The target is the [ribosomal protein bS18]-alanine N-acetyltransferase from Actinomycetota.

Target sequence: MVSIVSNCDLNQAKNLSELEKKIFNTSWDPSWIREKINNQNAIYWIKKENDEIIGYLAIQFTGVDIEILGLGVLPNYRRKGYASDMMVTMMDYLKQYNYNKIFLEVRDSNNVAKALYSKFNFNRSGTRLNYYKDENAALYETSINND

Starting minibinder sequence: SEEERAKLEKELAEASPENRELVREFQEVKYQADDPSSKETKEKGDALLKQIDEVNKKVRELKEKLAQ

Structure prediction before any mutation:
């Protein structure tokens, strides 16, 4: 089940930070996660299995546009369509509002993520040098309301 | 008026690139830090998050005016 995190308390923020660390080996300070959610600057969707959080998708509002902050699932739950499910959920949510584009960054070496984003009609738009420690980011974008 | 609406829409559109760059800089704080828990890293991140929040509040105000 994919659901939105609302009214994030410190325990929920710590759980999200720990999940990010397990997936990406780096994580946000829990206080920053809580602040972004509670200030309505970010949305986190989570995927649960057997009452455990096994994946997430986080976005940040940036005016008329959206930035994807992170998307991932724990290793044992990968290649089961869960990342795609969260992407569909986010896209359905955003289509109800008047946002323009979604932007994201991925490690230049992350071909699995690039393939996923291409499946959702994201196109490579550039490179940000040394965005990650010792690696460039590939920049991707897509339009939300392209009828 | 139509002129006021156009001015507000332009202001809203101009806030987006600024906010996107701040968000990317905020993410770079996490990705570039040797010690993400250091005082320097925390202070840099806190300052950027505050700037992002200020821009988002301005955006919400502009959207409210446009909805009238």
């Amino acid at each position: 089940m994919v659901s939105i995190v609302s009214n994030c308390d410190l325990n929920q923020a710590k759980n999200l930070s720990e999940l990010e660390k397990k997936i990406f080996n780096t994580s946000w300070d829990p206080s920053w996660i809580r602040e972004k959610i509670n200030n309505q600057n970010a949305i986190y969707w989570i995927k649960k299995e057997n009452d455990e959080i096994i994946g997430y998708l986080a976005i940040q509002f940036t005016g008329v546009d959206i930035e994807i902050l992170g998307l991932g699932v724990l290793p044992n739950y990968r290649r089961k369509g869960y990342a795609s499910d969260m992407m569909v959920t986010m896209m359905d949510y955003l289509k109800q509002y008047n946002y323009n584009k979604i932007f994201l960054e991925v490690r230049d070496s992350n071909n699995v993520a690039k393939a996923l984003y291409s499946k959702f009609n994201f196109n490579r738009s550039g490179t940000r040098l040394n965005y990650y420690k010792d690696e460039n980011a590939a920049l991707y974008e897509t339009s939300i309301n392209n009828d | 008026s139509e002129e006021e609406r156009a001015k507000l829409e332009k202001e809203l559109a101009e806030a987006s690139p600024e906010n996107r760059e701040l968000v990317r800089e905020f993410q770079e704080v996490k990705y570039q830090a040797d010690d993400p828990s250091s005082k320097e890293t925390k202070e840099k991140g806190d300052a950027l998050l505050k700037q992002i929040d200020e821009v988002n509040k301005k955006v919400r105000e502009l959207k409210e005016k446009l909805a009238q």

All structures and binding changes described here are computed predictions, not laboratory measurements.

The first design carries R20Y and R24M in helix 1, and predicted binding worsens. The binder's Arg20 forms a salt bridge with target Asp65, and its Arg24 with target Glu67 and Glu105. Tyrosine and methionine still pack against the target, but neither can pair with an acid. The lost charge pairs probably explain the decline, though the two mutations cannot be judged separately. The starting design remains the reference.

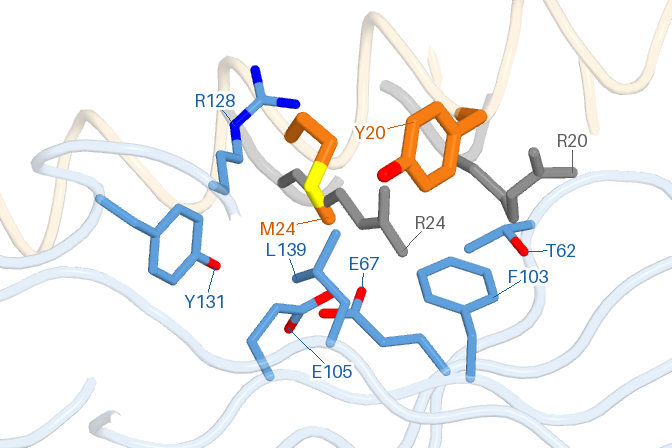
R20Y and R24M near target Thr62, Glu67, Phe103, Glu105 and Arg128, with old side chains in gray, new ones in orange and target residues in blue. These views use one predicted model apiece and draw its polar contacts as dashes; some don't hold up in repeat predictions, and the text doesn't count them.

If you make N19S and K30H in helix 1, predicted binding goes up. Ser19 packs on target Thr62 just as the asparagine does. His30 keeps the lysine's packing on target Ser27 and Trp28 and trades packing on Thr26 for a hydrogen bond. A compact polar ring may suit this loop better than a flexible lysine, although either mutation could be responsible. This design becomes the reference.

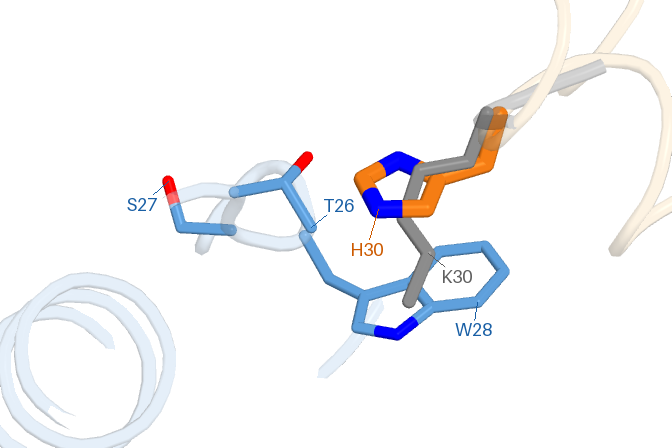
K30H beside target Thr26, Ser27 and Trp28.

Set against the reference, the R20A, R24P and Y31M variant is predicted to bind far more weakly. No reliable complex emerges, so only the old contacts offer clues. The mutations remove the arginines that pair with target Asp65 and Glu105, and the ring that rests on target Tyr131 and Tyr132. Proline, lacking a backbone NH, may also disrupt helix 1. None is kept.

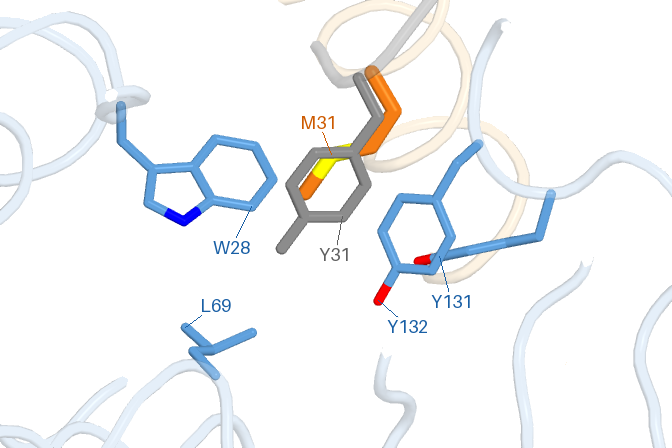
Y31M with target Trp28, Leu69, Tyr131 and Tyr132.

Next come Q27N in helix 1 and D53T in helix 2, and modelled binding improves. The binder's Gln27 lies against target Trp28 and Tyr131, whereas the shorter Asn27 hydrogen-bonds to Gln60 and Glu67 on the target's strands. Thr53 preserves the aspartate's hydrogen bond to target Asn41 and adds packing on Asn39. Both side chains appear better matched to their polar neighbors, and the pair is carried into the new reference.

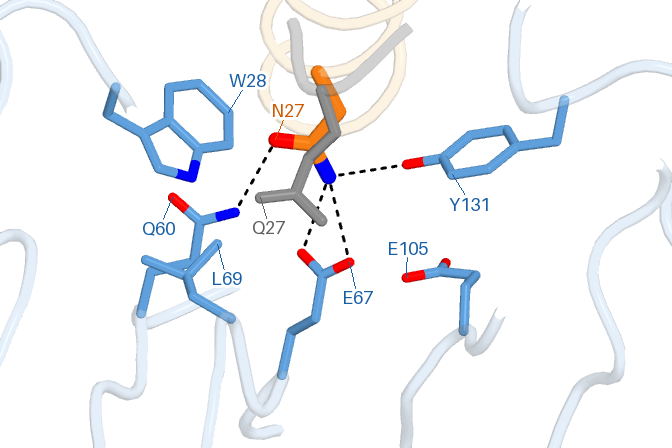
Q27N among target Trp28, Gln60, Glu67 and Tyr131.

With S19L, K42V and R60S, expected binding goes down. Leu19 still touches target Thr62 but cannot make the serine's hydrogen bond to the Gly63 backbone. In helix 2, Val42 gives up the lysine's contacts with target Asp29 and Ser31, and Ser60 falls short of target Gln40, which the arginine hydrogen-bonds. Each mutation sheds a polar contact, so the cost may be shared. The reference stands.

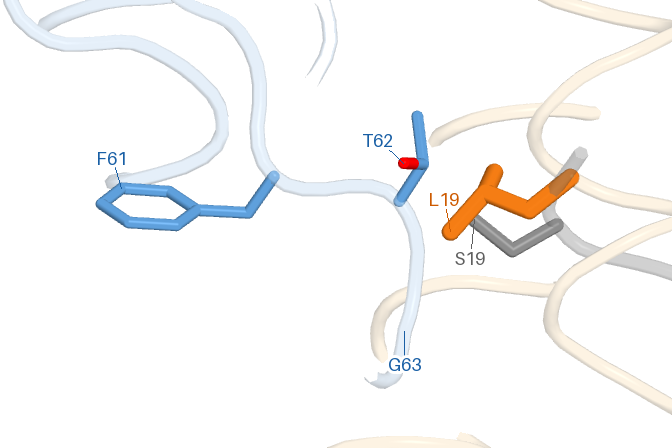
S19L next to target Phe61, Thr62 and Gly63.

The N27L, H30E and G45S variant proves far inferior to the reference in predicted binding, and it is dropped. Its position on the target is uncertain. Leucine cannot reproduce the hydrogen bonds from binder Asn27 to target Gln60 and Glu67. Glutamate replaces a ring lying on target Trp28 and may be repelled by nearby Asp29, while serine adds bulk where binder Gly45 grazes target Trp32. Any of these could contribute.

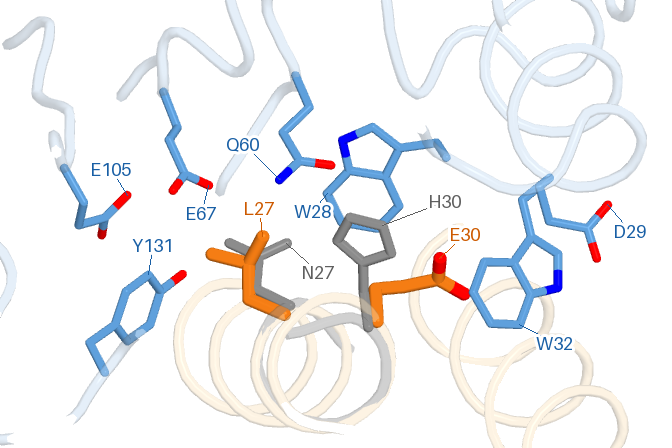
N27L and H30E laid onto the reference's pose, near target Trp28, Asp29, Gln60 and Glu67.

For H30V, T41W and R60N, the prediction is that binding worsens. The binder's Val30 packs on target Trp28 and Trp32, and its new Trp41 on target Asp29 and Trp32, but Asn60 loses the arginine's hold on target Gln40. The extra packing does not rescue the design, which is set aside. As with R60S, shortening this arginine accompanies a decline, suggesting that its reach matters.

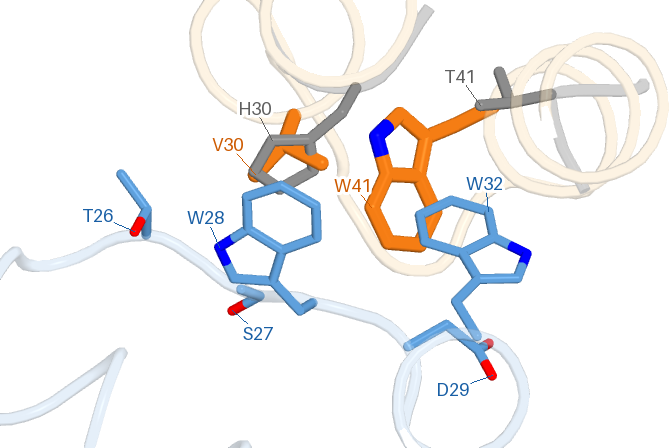
H30V and T41W near target Trp28, Asp29 and Trp32.

Introduce D34M and V59Y, and computed binding falls. Asp34, in the binder's loop, forms a salt bridge with target Lys133, which methionine only brushes. Tyr59 extends the valine's packing from target Gly63 to Val64 and bonds to the Val64 backbone. Meanwhile, the binder's Ser19 and Asn27 lose their bonds to target Gly63 and Gln60. The missing charge pair or crowding by the tyrosine could be the cause, and neither mutation is retained.

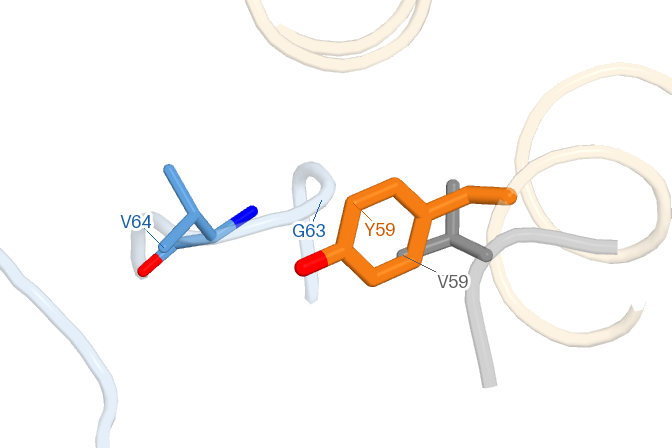
V59Y against target Gly63 and Val64.

Compared with the reference, the H30F and L49I variant is predicted to bind less well. Phe30 adds target Ser27 and Trp32 to the histidine's contact with Trp28. In helix 2, Ile49 keeps the leucine's packing on target Trp32 and Lys36 but loses Glu35. The binder's Arg20 and Asn27 also lose their links to target Asp65 and Gln60, so these shapes may subtly shift the fit. The reference is unchanged.

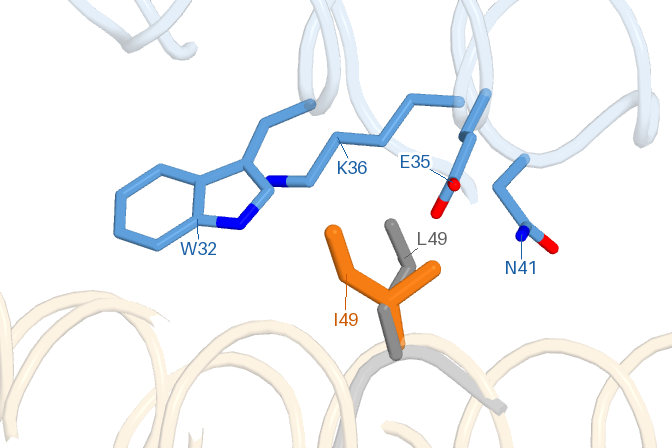
L49I beside target Trp32, Glu35 and Lys36.

The following design combines R24Q and A33W, and predicted binding holds. In the reference, binder Arg24 now makes only a glancing contact with target Arg128, and neutral glutamine hydrogen-bonds to that residue. In the binder's loop, Trp33 packs on target Trp32, but the backbone bond from Ala33 to target Lys133 disappears. Gains and losses may cancel, and the mutations are not adopted.

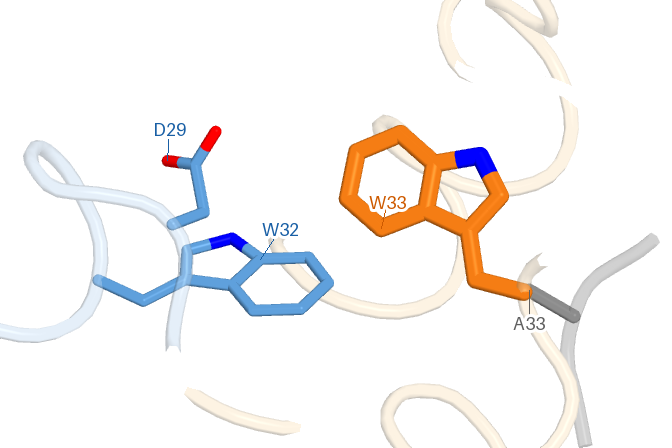
A33W near target Asp29 and Trp32.

If you make S16D, R24Y and K63M, modelled binding rises. Asp16 keeps the serine's hydrogen bond to the target's Val64 backbone. Tyr24 packs on target Arg128 and Tyr131, removing a positive charge from beside another. Near the end of helix 2, Met63 exchanges the lysine's bonds to the target backbone for broader packing across Val64, Asn98 and Tyr99. Better nonpolar contact is a plausible explanation, though no mutation is tested alone. All three enter the reference.

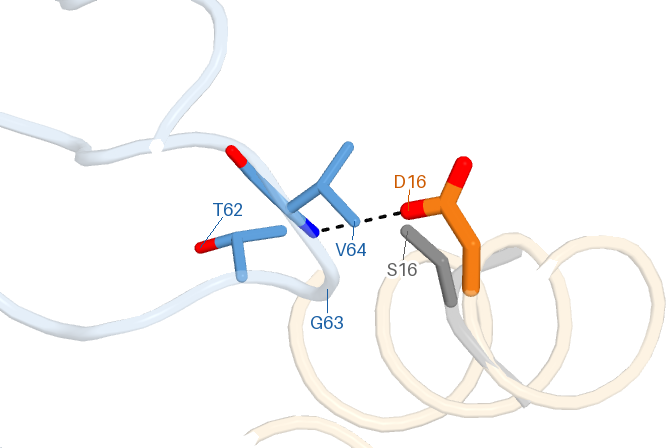
S16D beside target Thr62, Gly63 and Val64.

The S37G and K42M variant is indistinguishable from the reference in predicted binding. Neither serine nor glycine at binder loop position 37 makes a lasting contact. Met42 replaces the lysine's salt bridge to target Asp29 with packing on Asp29 and Trp32, apparently an even exchange. The reference stays.

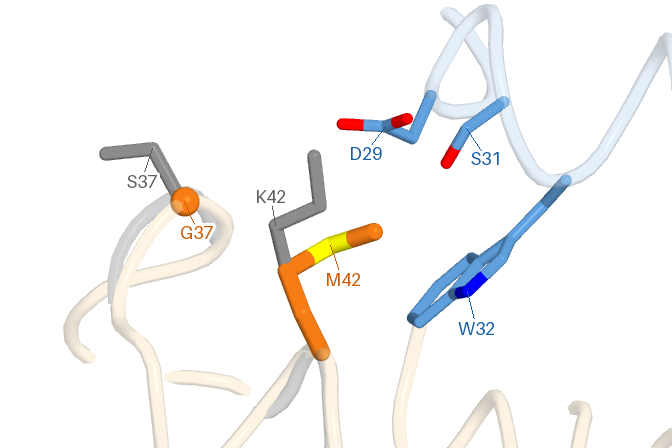
K42M and S37G, shown with target Asp29, Ser31 and Trp32.

When Y24M accompanies K42M, predicted binding again holds. Met42 makes the same exchange, while Met24 keeps the tyrosine's packing on target Arg128 and loses Tyr131. An aromatic ring therefore seems dispensable at binder position 24, which also hints that R20Y was the costlier mutation in the first design, although the background differs. Neither methionine is kept.

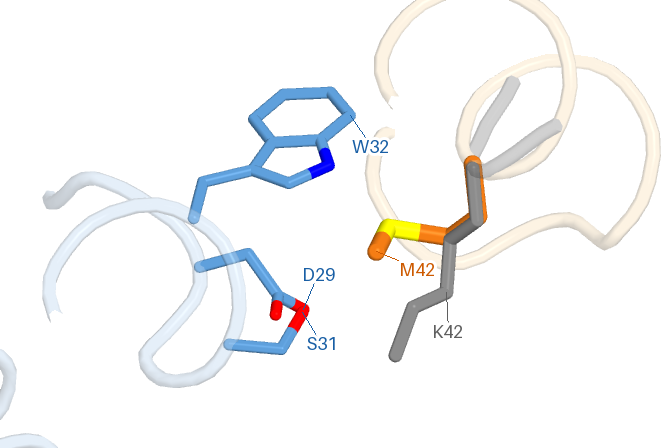
K42M near target Asp29, Ser31 and Trp32.

Make E43A and N56Q in helix 2, and expected binding stays put. Binder position 43 has no persistent partner before or after. Gln56 retains the asparagine's hydrogen bond to the target's Phe61 backbone and packs on that residue, but loses the bond to target Asn41. Either amide seems to serve here, and the reference is retained.

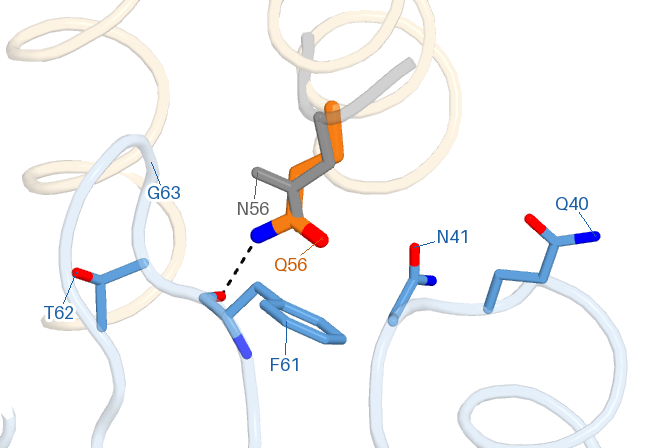
N56Q among target Gln40, Asn41 and Phe61.

Set against the reference, the G45Y, V59T and A67V variant shows far poorer predicted binding and is discarded. Tyr45 packs on target Trp32, Thr59 touches target Gly63 and Val64, and Val67 loses the alanine's faint contact with target Asn98. Elsewhere, binder Phe26 loses target Trp32, and binder Asp16 sits close to the like-charged target Asp65. One possible reading is that the large tyrosine fills space left by glycine and pushes the binder out of register.

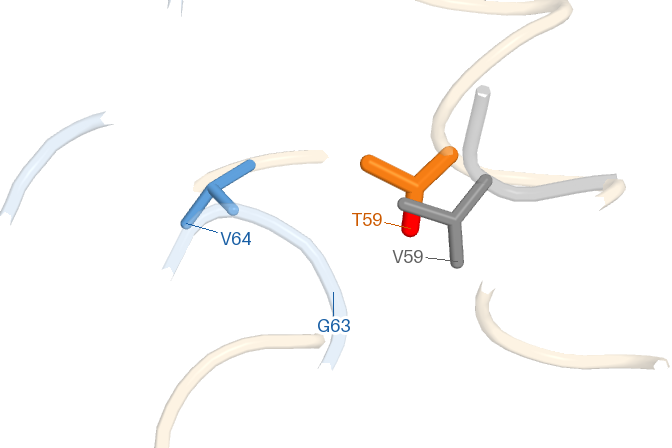
V59T against target Gly63 and Val64.

With Y24F and A67L, the computed outcome is that binding holds. Phe24 packs on target Arg128 and Tyr131 as tyrosine does, so the hydroxyl appears unnecessary. Leu67, at the end of helix 2, reaches target Tyr97 and Asn98, but this added contact brings no evident benefit. The mutations are not carried forward.

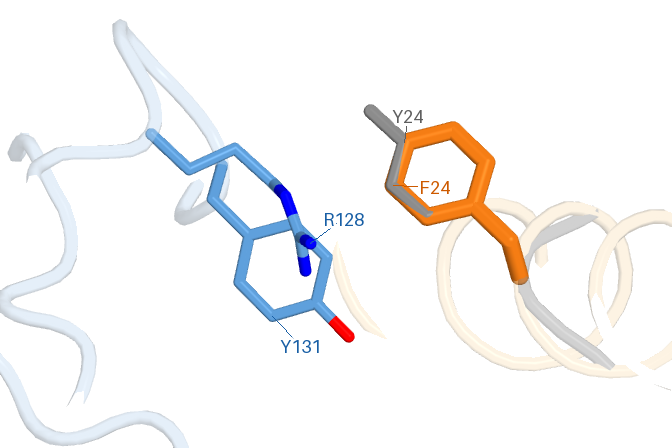
Y24F beside target Arg128 and Tyr131.

Introduce A33Y and G45S, and predicted binding goes down, leaving the reference in place. Tyr33 loses the alanine's backbone bond to target Lys133 and, unlike tryptophan, finds no other partner. Ser45 packs on target Trp32, while binder Tyr31 loses target Trp28. Every design replacing binder Gly45 fares worse, which suggests there is little room here, although each also carries other mutations.

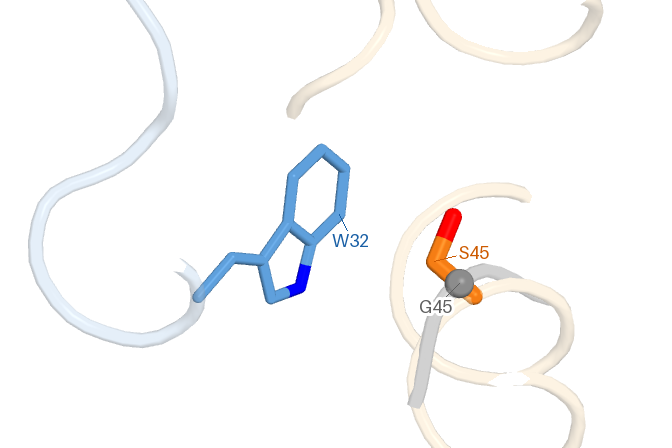
G45S next to target Trp32.

The best design overall carries S16D, N19S, R24Y, Q27N, K30H, D53T and K63M. It forms a confidently modelled complex and is predicted to bind far better than the starting design.

Final sequence: SEEERAKLEKELAEADPESRELVYEFNEVHYQADDPSSKETKEKGDALLKQITEVNKKVRELMEKLAQ

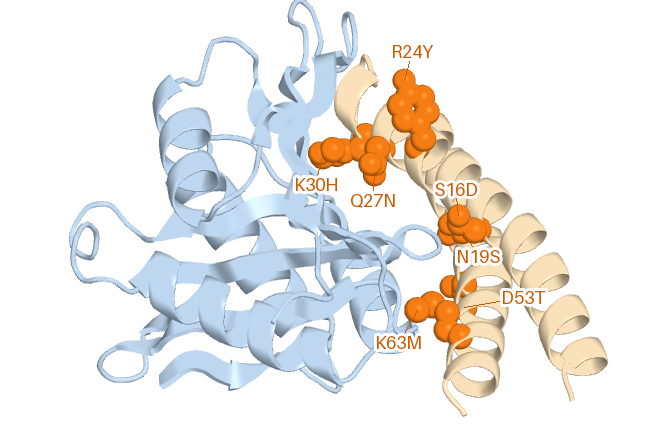
The final complex, with the target in pale blue, the binder in pale orange and side chains that differ from the start as orange spheres.

Because mutations are tested in groups, preferences at single positions remain inferences. In helix 1, the predictions favor a small hydrogen-bonding residue at 19 for the target's Gly63 backbone, arginine at 20 for target Asp65, and asparagine at 27 for target Gln60 and Glu67. The binder's Phe26, His30 and Tyr31 supply rings for target Trp28, Trp32, Tyr131 and Tyr132, and its Asp34 pairs with target Lys133. Position 24, beside target Arg128, accepts tyrosine, phenylalanine or methionine.

In helix 2, the predictions favor glycine at 45 and leucine at 49 against target Trp32, threonine at 53 by target Asn39 and Asn41, and an amide at 56 for the target's Phe61 backbone. They also favor valine at 59 against target Gly63, a long arginine at 60 for target Gln40, and methionine at 63 across target Val64, Asn98 and Tyr99. They weigh against proline within helix 1, any side chain at 45, and trading the polar contacts of binder positions 20, 27, 34 and 60 for nonpolar or shorter side chains that cannot make them.